The surface this nanobody covers is a patch of β-strands and neighbouring loops, with a mix of aromatic, aliphatic and polar side chains. It belongs to pXO2-32/BXB0031/GBAA_pXO2_0031, an uncharacterized protein from Bacillus anthracis. Every structure and outcome here is a computed prediction, and none has been tested by experiment.

The target sequence, possibly a single domain of the protein: CGGSSVPYKKDDTYKDSKDNFITITAENEWRVKGSQNSEANYKVESTEYKGDSHSVVAISVKEKINGSDPLLVVNDYHYYILSPRENGFSLTPIGTSHPNSAQWKEFQEGFKGANDKEEFLKKEVANVNKQNIFKKTN

The starting nanobody: QLQLVESGGGLVQAGGSMRLSCAASGSFFLPFMGWHRQAPGKQRELVAAIRGDVIYYDDSVKGRFTISRDNTKNTVYLQMNSLKVEDTAVYYCARLYRDIFNYNYYWGQGTQVTVSS

A model of the two together, with the target as the first chain:
Amino acid sequence: CGGSSVPYKKDDTYKDSKDNFITITAENEWRVKGSQNSEANYKVESTEYKGDSHSVVAISVKEKINGSDPLLVVNDYHYYILSPRENGFSLTPIGTSHPNSAQWKEFQEGFKGANDKEEFLKKEVANVNKQNIFKKTN
Amino acid sequence: QLQLVESGGGLVQAGGSMRLSCAASGSFFLPFMGWHRQAPGKQRELVAAIRGDVIYYDDSVKGRFTISRDNTKNTVYLQMNSLKVEDTAVYYCARLYRDIFNYNYYWGQGTQVTVSS
């Protein structure tokens, strides 16, 4: 039971306000289409950093589908807090979206020291200006 | 606040070499850095990028250009050898990062490289 606590059904599609799309293609896989027509399949892996409803997922590039993106590196990781929302979820980046950032290390230490893991995650979400809020489209 | 300062541009004869430098300032590590160029009448295009061991080069510069960085000086370099007239452009240093959806860029002011025959 190391998977995400957010219930997502295969083939469900989600869209944010910037026309980014996520399609759930398997339990741990998303098809992501960005608003600039970049498209790739991603692995979505749970991590030990989770609370009652909020959890950190590691999202890494599995394969490119559409668009030329020379900086899209297979197996590169992006850490996000996955948060439940009415009819969807939100993704909140941790740090600068780089797996080795000082912000990720500080997050890990803060989480390990927190008495209330869920509250720690909620505070981290509240402190970030850049979130993608996804609503189910189908 | 991130600040990017390019240097090293100028006039060079075809077949010559030139080294561009980009000093980054600010309070945080800059994992993705790169060089773009914009030739007259063309759109800005990515030339080379570096993050640790991951290096990208545009096909038009492979074997001639080398990107490198000095993390102790927070500086990125572009060594340009065997220069061609077609390499004439304004070269921009950039901090790049990509979330799973989109690119983000912070640009320097650019430095002119002019290759004469």

Numbering runs sequentially along each chain and follows no antibody scheme. Each design makes one substitution in the reference, meaning the best nanobody so far.

Q: What does F101S, which trades a phenyl ring for a small hydroxyl side chain, do in CDR3?

A: The starting nanobody has no reliable placement on the target, so F101 has no assignable partners. The design is a poorer predicted binder and is also unplaced. The loss of hydrophobic surface may be the cause.

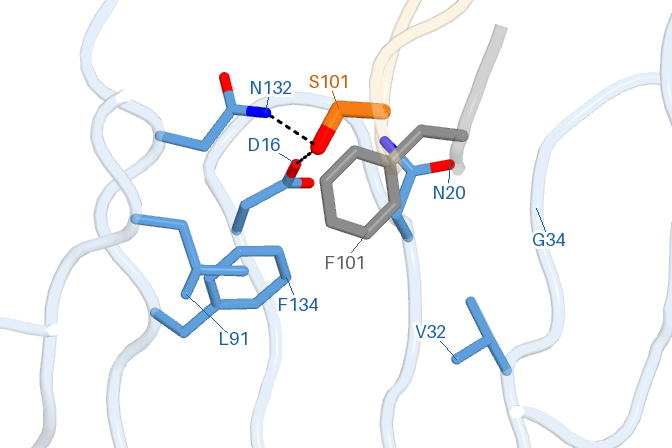
F101S, with the old side chain in gray, the new one in orange, and target residues including N20, L91 and F134 in blue. Throughout, dashed lines are the polar contacts of just the one model drawn; the discussion ignores those that don't recur across predictions.

Q: How does V54D, which puts a negative charge in CDR2, fare?

A: The partners of V54 are likewise unknown. The prediction is essentially unchanged, and valine stays. The pose remains uncertain, and there is no sign of a preference for either side chain.

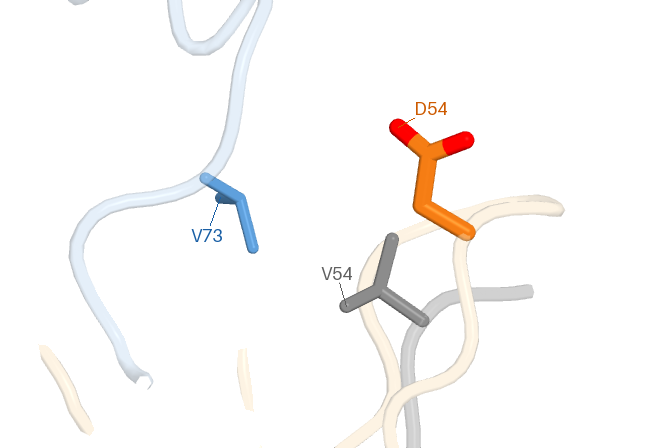
V54D beside target V73.

Q: What about R98F, replacing a positive charge in CDR3 with an aromatic ring?

A: R98 has no dependable contacts to read at this stage. The design comes out behind in the prediction. It has no settled pose either, so a need for arginine's charge or hydrogen bonds is only a guess.

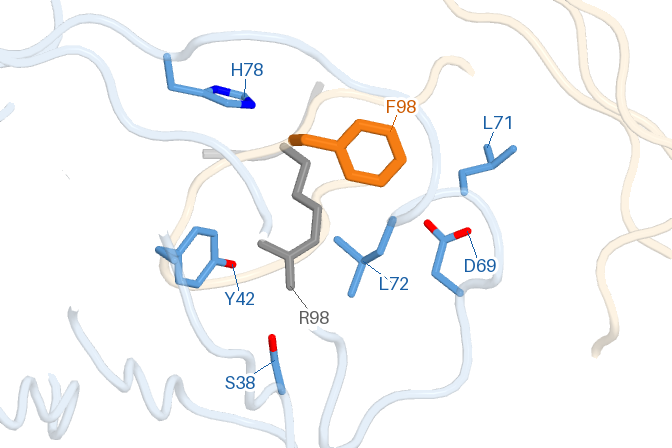
R98F with target S38, D69, L71 and L72.

Q: Does it matter if I100L swaps one isomer for another in CDR3?

A: What I100 touches is unresolved. Leucine makes a poorer predicted binder, still without a clear placement. As the two are similarly hydrophobic, shape or backbone preference probably accounts for the difference.

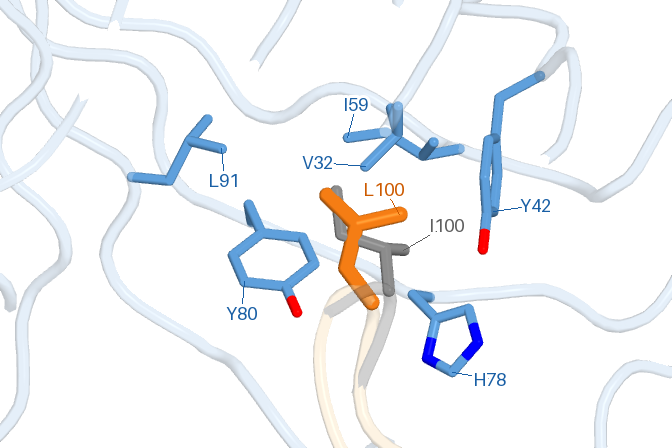
I100L among target Y42, I59, H78 and Y80.

Q: What happens when L30N makes a CDR1 position polar?

A: L30 has no identifiable partners. This design comes out ahead in the prediction and becomes the reference. The nanobody now takes a definite pose, yet N30 makes no consistent contact with the target. The effect may be indirect, perhaps through the conformation of CDR1.

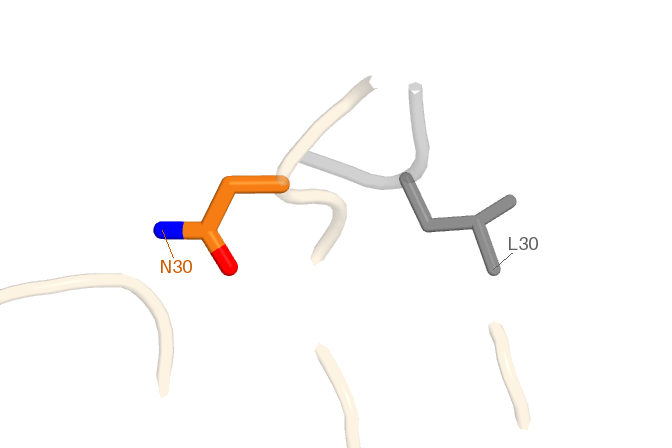
L30N, with no target residue near enough to be drawn.

Q: What comes of Y103S, which keeps a hydroxyl in CDR3 but drops the ring?

A: Y103 rests against target Q36 and D69 and hydrogen bonds to D69. The design falls slightly behind in the prediction. Serine keeps the bond but loses the packing, and the pose shifts. Binder L46 and Y56 gain contacts at target P70 and L71, while binder F29, F32 and R98 lose theirs with H98, V73 and S38, respectively. The gains may partly offset the losses.

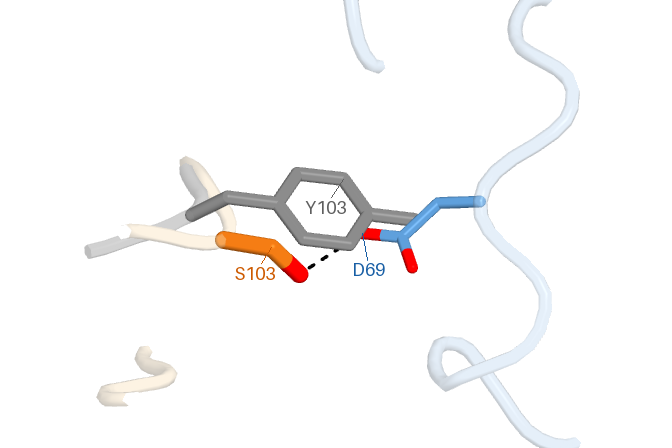
Y103S near target D69, with the old binder laid onto the new pose.

Q: How does the flexible side chain introduced by Y56M compare with tyrosine in CDR2?

A: Y56 lies against target P70. The methionine design is a far poorer predicted binder, and it can no longer be placed reliably. Aromatic rings stack well on proline, and methionine probably cannot supply the same flat face.

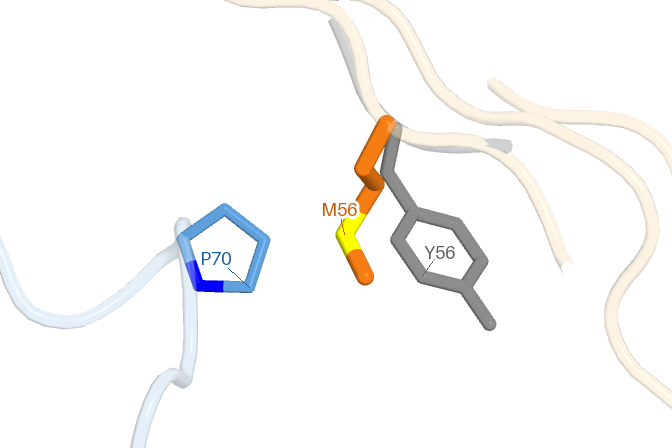
Y56M near target P70, with the old binder superimposed on the new pose.

Q: What follows when D99A removes a charge from CDR3?

A: D99 only grazes target H78, Y80 and S97. The design comes out about level in the prediction and is not kept. Alanine brushes H78 and Y80. Elsewhere, binder A49 meets target L71 and binder Y97 gains hydrogen bonds to H78 and H98, while binder F101 leaves target I22. The carboxylate seems to contribute little overall.

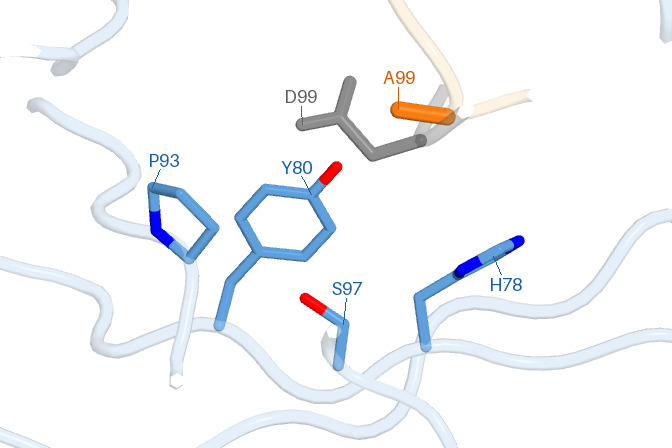
D99A with target H78, Y80, P93 and S97.

Q: And a longer side chain at the same position, D99M?

A: The reference still has aspartate, in light contact with target H78, Y80 and S97. Predicted binding is much the same, so D99 stays. Methionine reaches target Y80 and P93, and binder A49, R51 and Y56 add packing at target L71 or V73. However, binder L96 and Y103 lose packing on L71 and D69, respectively, so the changes may cancel.

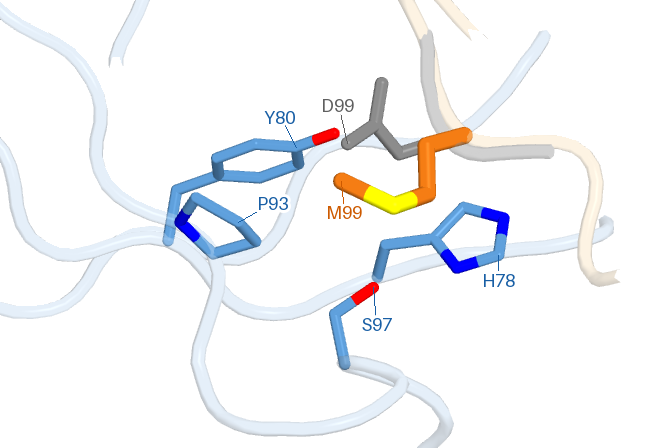
D99M with target H78, Y80, P93 and S97.

Q: What does F32V, a smaller hydrophobic residue in CDR1, do?

A: F32 sits against target L71 and V73. Valine comes out behind in the prediction, and the pose becomes uncertain. It is probably too short to cover these two nonpolar side chains as the ring does.

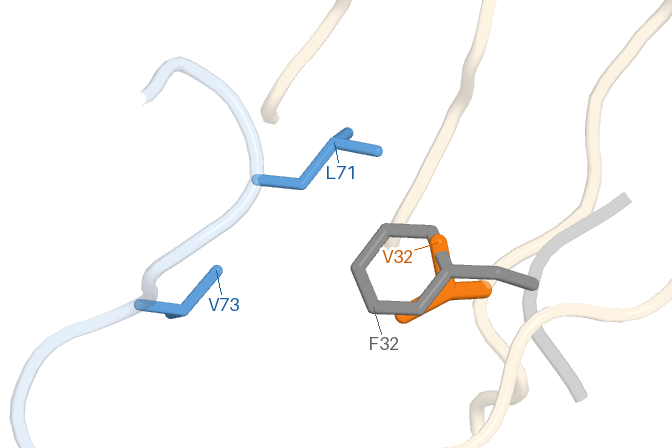
F32V beside target L71 and V73.

Q: How about P31Y, exchanging a CDR1 proline for tyrosine?

A: P31 has no lasting contact with the target. The design is a better predicted binder, and Y31 joins N30 in the reference. The new ring leans on target H98, which binder F29 no longer does, and binder Y97 gains a hydrogen bond to the H98 backbone. The aromatic contact may explain the gain, though removing proline could also let CDR1 adjust.

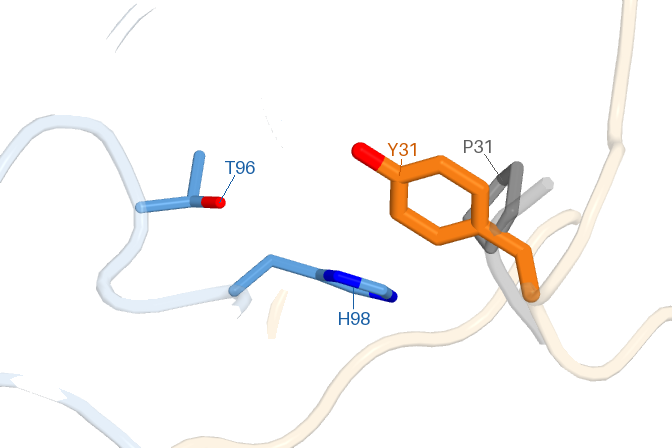
P31Y with target T96 and H98.

Q: In this reference, what is the effect of D99S in CDR3?

A: D99 skims target H78, Y80, T96 and S97. Serine comes out ahead in the prediction and is carried forward. It touches the same residues just as lightly. Binder N104 gains packing on target T96, while binder I100 loses its contact with target V32 and a backbone hydrogen bond to Y80. These contacts do not clearly explain the gain. Charge removal alone is a doubtful reason, since alanine and methionine make little difference, albeit in a reference without Y31.

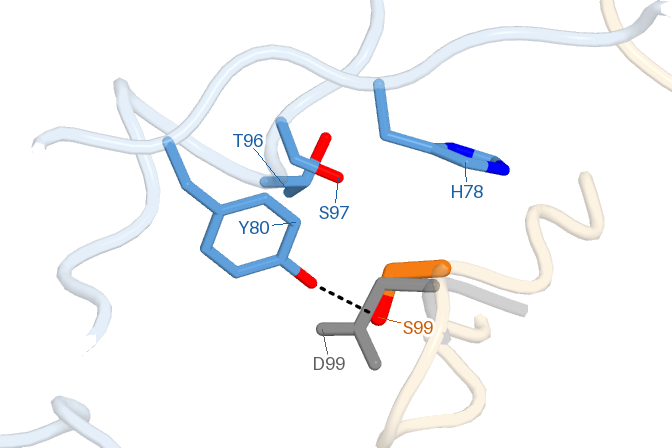
D99S with target H78, Y80, T96 and S97.

Q: What happens when F32A trims a CDR1 side chain to a methyl group?

A: F32 still covers target L71 and V73. This design lands far behind in the prediction and has no trustworthy pose. Together with the valine result, that suggests this patch needs a large hydrophobic partner.

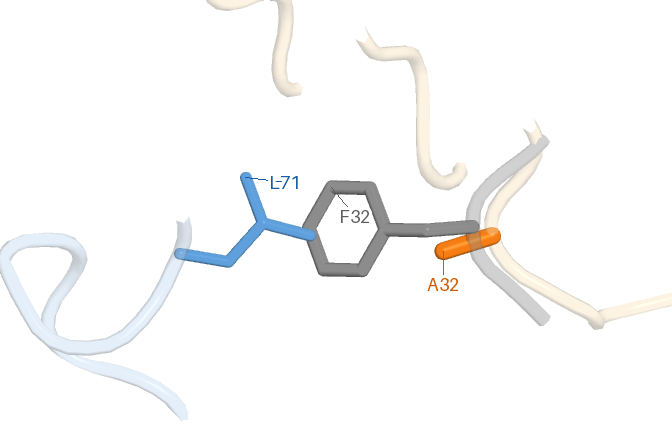
F32A near target L71, with the old binder overlaid on the new pose.

Q: What does Y97F, which removes a single hydroxyl from CDR3, change?

A: Binder Y97 nestles against target H78, T96, S97 and H98. It hydrogen bonds to H78 and S97, and to the backbone of S97 and H98. Phenylalanine gives a poorer predicted binder. Its ring keeps the same packing partners but the hydrogen bonds disappear, which points to the hydroxyl as the useful difference.

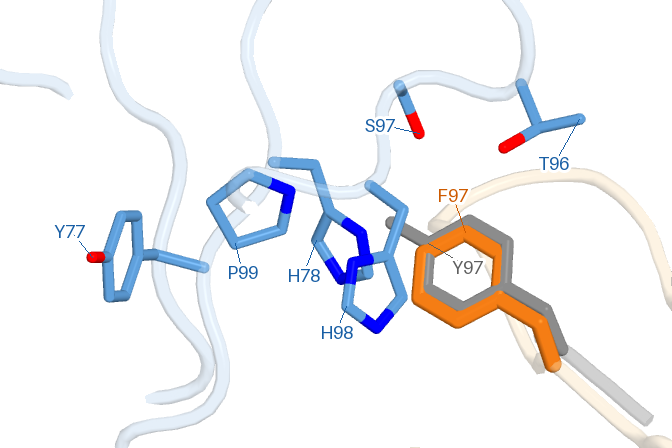
Y97F among target H78, T96, S97 and H98.

Q: How does R98Y, a ring with a polar tip, fare in CDR3?

A: In the current reference, binder R98 forms a salt bridge with target D69, hydrogen bonds to S38 and lies along L71 and L72. The design is a far poorer predicted binder, with no dependable placement. Neither tyrosine nor the earlier phenylalanine can pair a positive charge with D69, which plausibly explains both results.

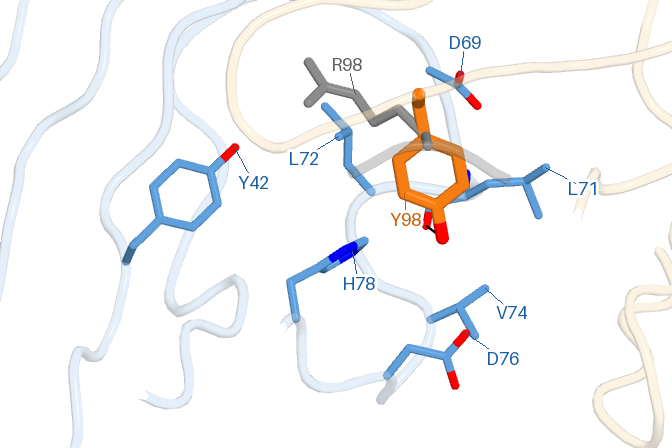
R98Y with target Y42, D69, L71 and L72.

The best design carries L30N, P31Y and D99S. It is a far better predicted binder than the start, with an interface modelled at moderate confidence.

Its sequence: QLQLVESGGGLVQAGGSMRLSCAASGSFFNYFMGWHRQAPGKQRELVAAIRGDVIYYDDSVKGRFTISRDNTKNTVYLQMNSLKVEDTAVYYCARLYRSIFNYNYYWGQGTQVTVSS

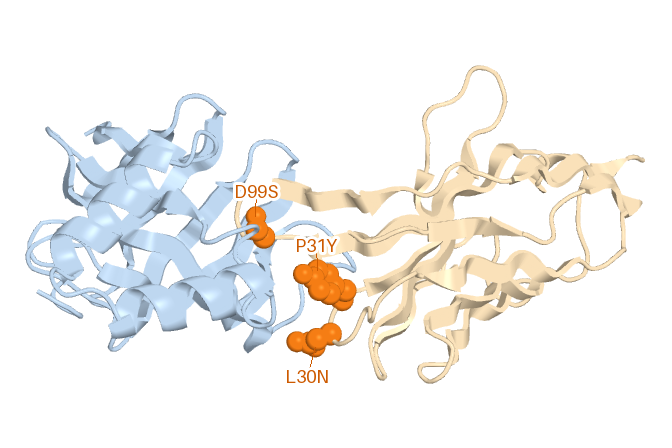
The final complex, with the target in pale blue, the binder in pale orange, and the side chains from L30N, P31Y and D99S as orange spheres.

So what does this target want from a binder? Along its loop from D69 to V73, the predictions favor arginine at binder position 98 to pair with D69, a large hydrophobic ring at 32 over L71 and V73, and tyrosine at 56 against P70. Tyrosine at 103 is a milder preference. Binder R51 also forms a salt bridge with target D76, though no substitution tests it.

Around target H78 and H98, the predictions favor tyrosine at binder 97, hydroxyl included, and another at 31. On the strands, binder I100 fits against target Y42, I59, H78 and Y80, and binder F101 against N20, Y80, L91, N132 and F134. Isoleucine and phenylalanine are preferred there, although those comparisons come from designs with uncertain poses.

Positions with little side-chain contact matter too. The predictions favor serine at binder 99 and asparagine at 30, whose backbone hydrogen bonds to target H98 in the final model. The substitutions to avoid, on this computed evidence, are above all those that shrink binder F32, replace Y56 with methionine, or trade R98 for an aromatic ring.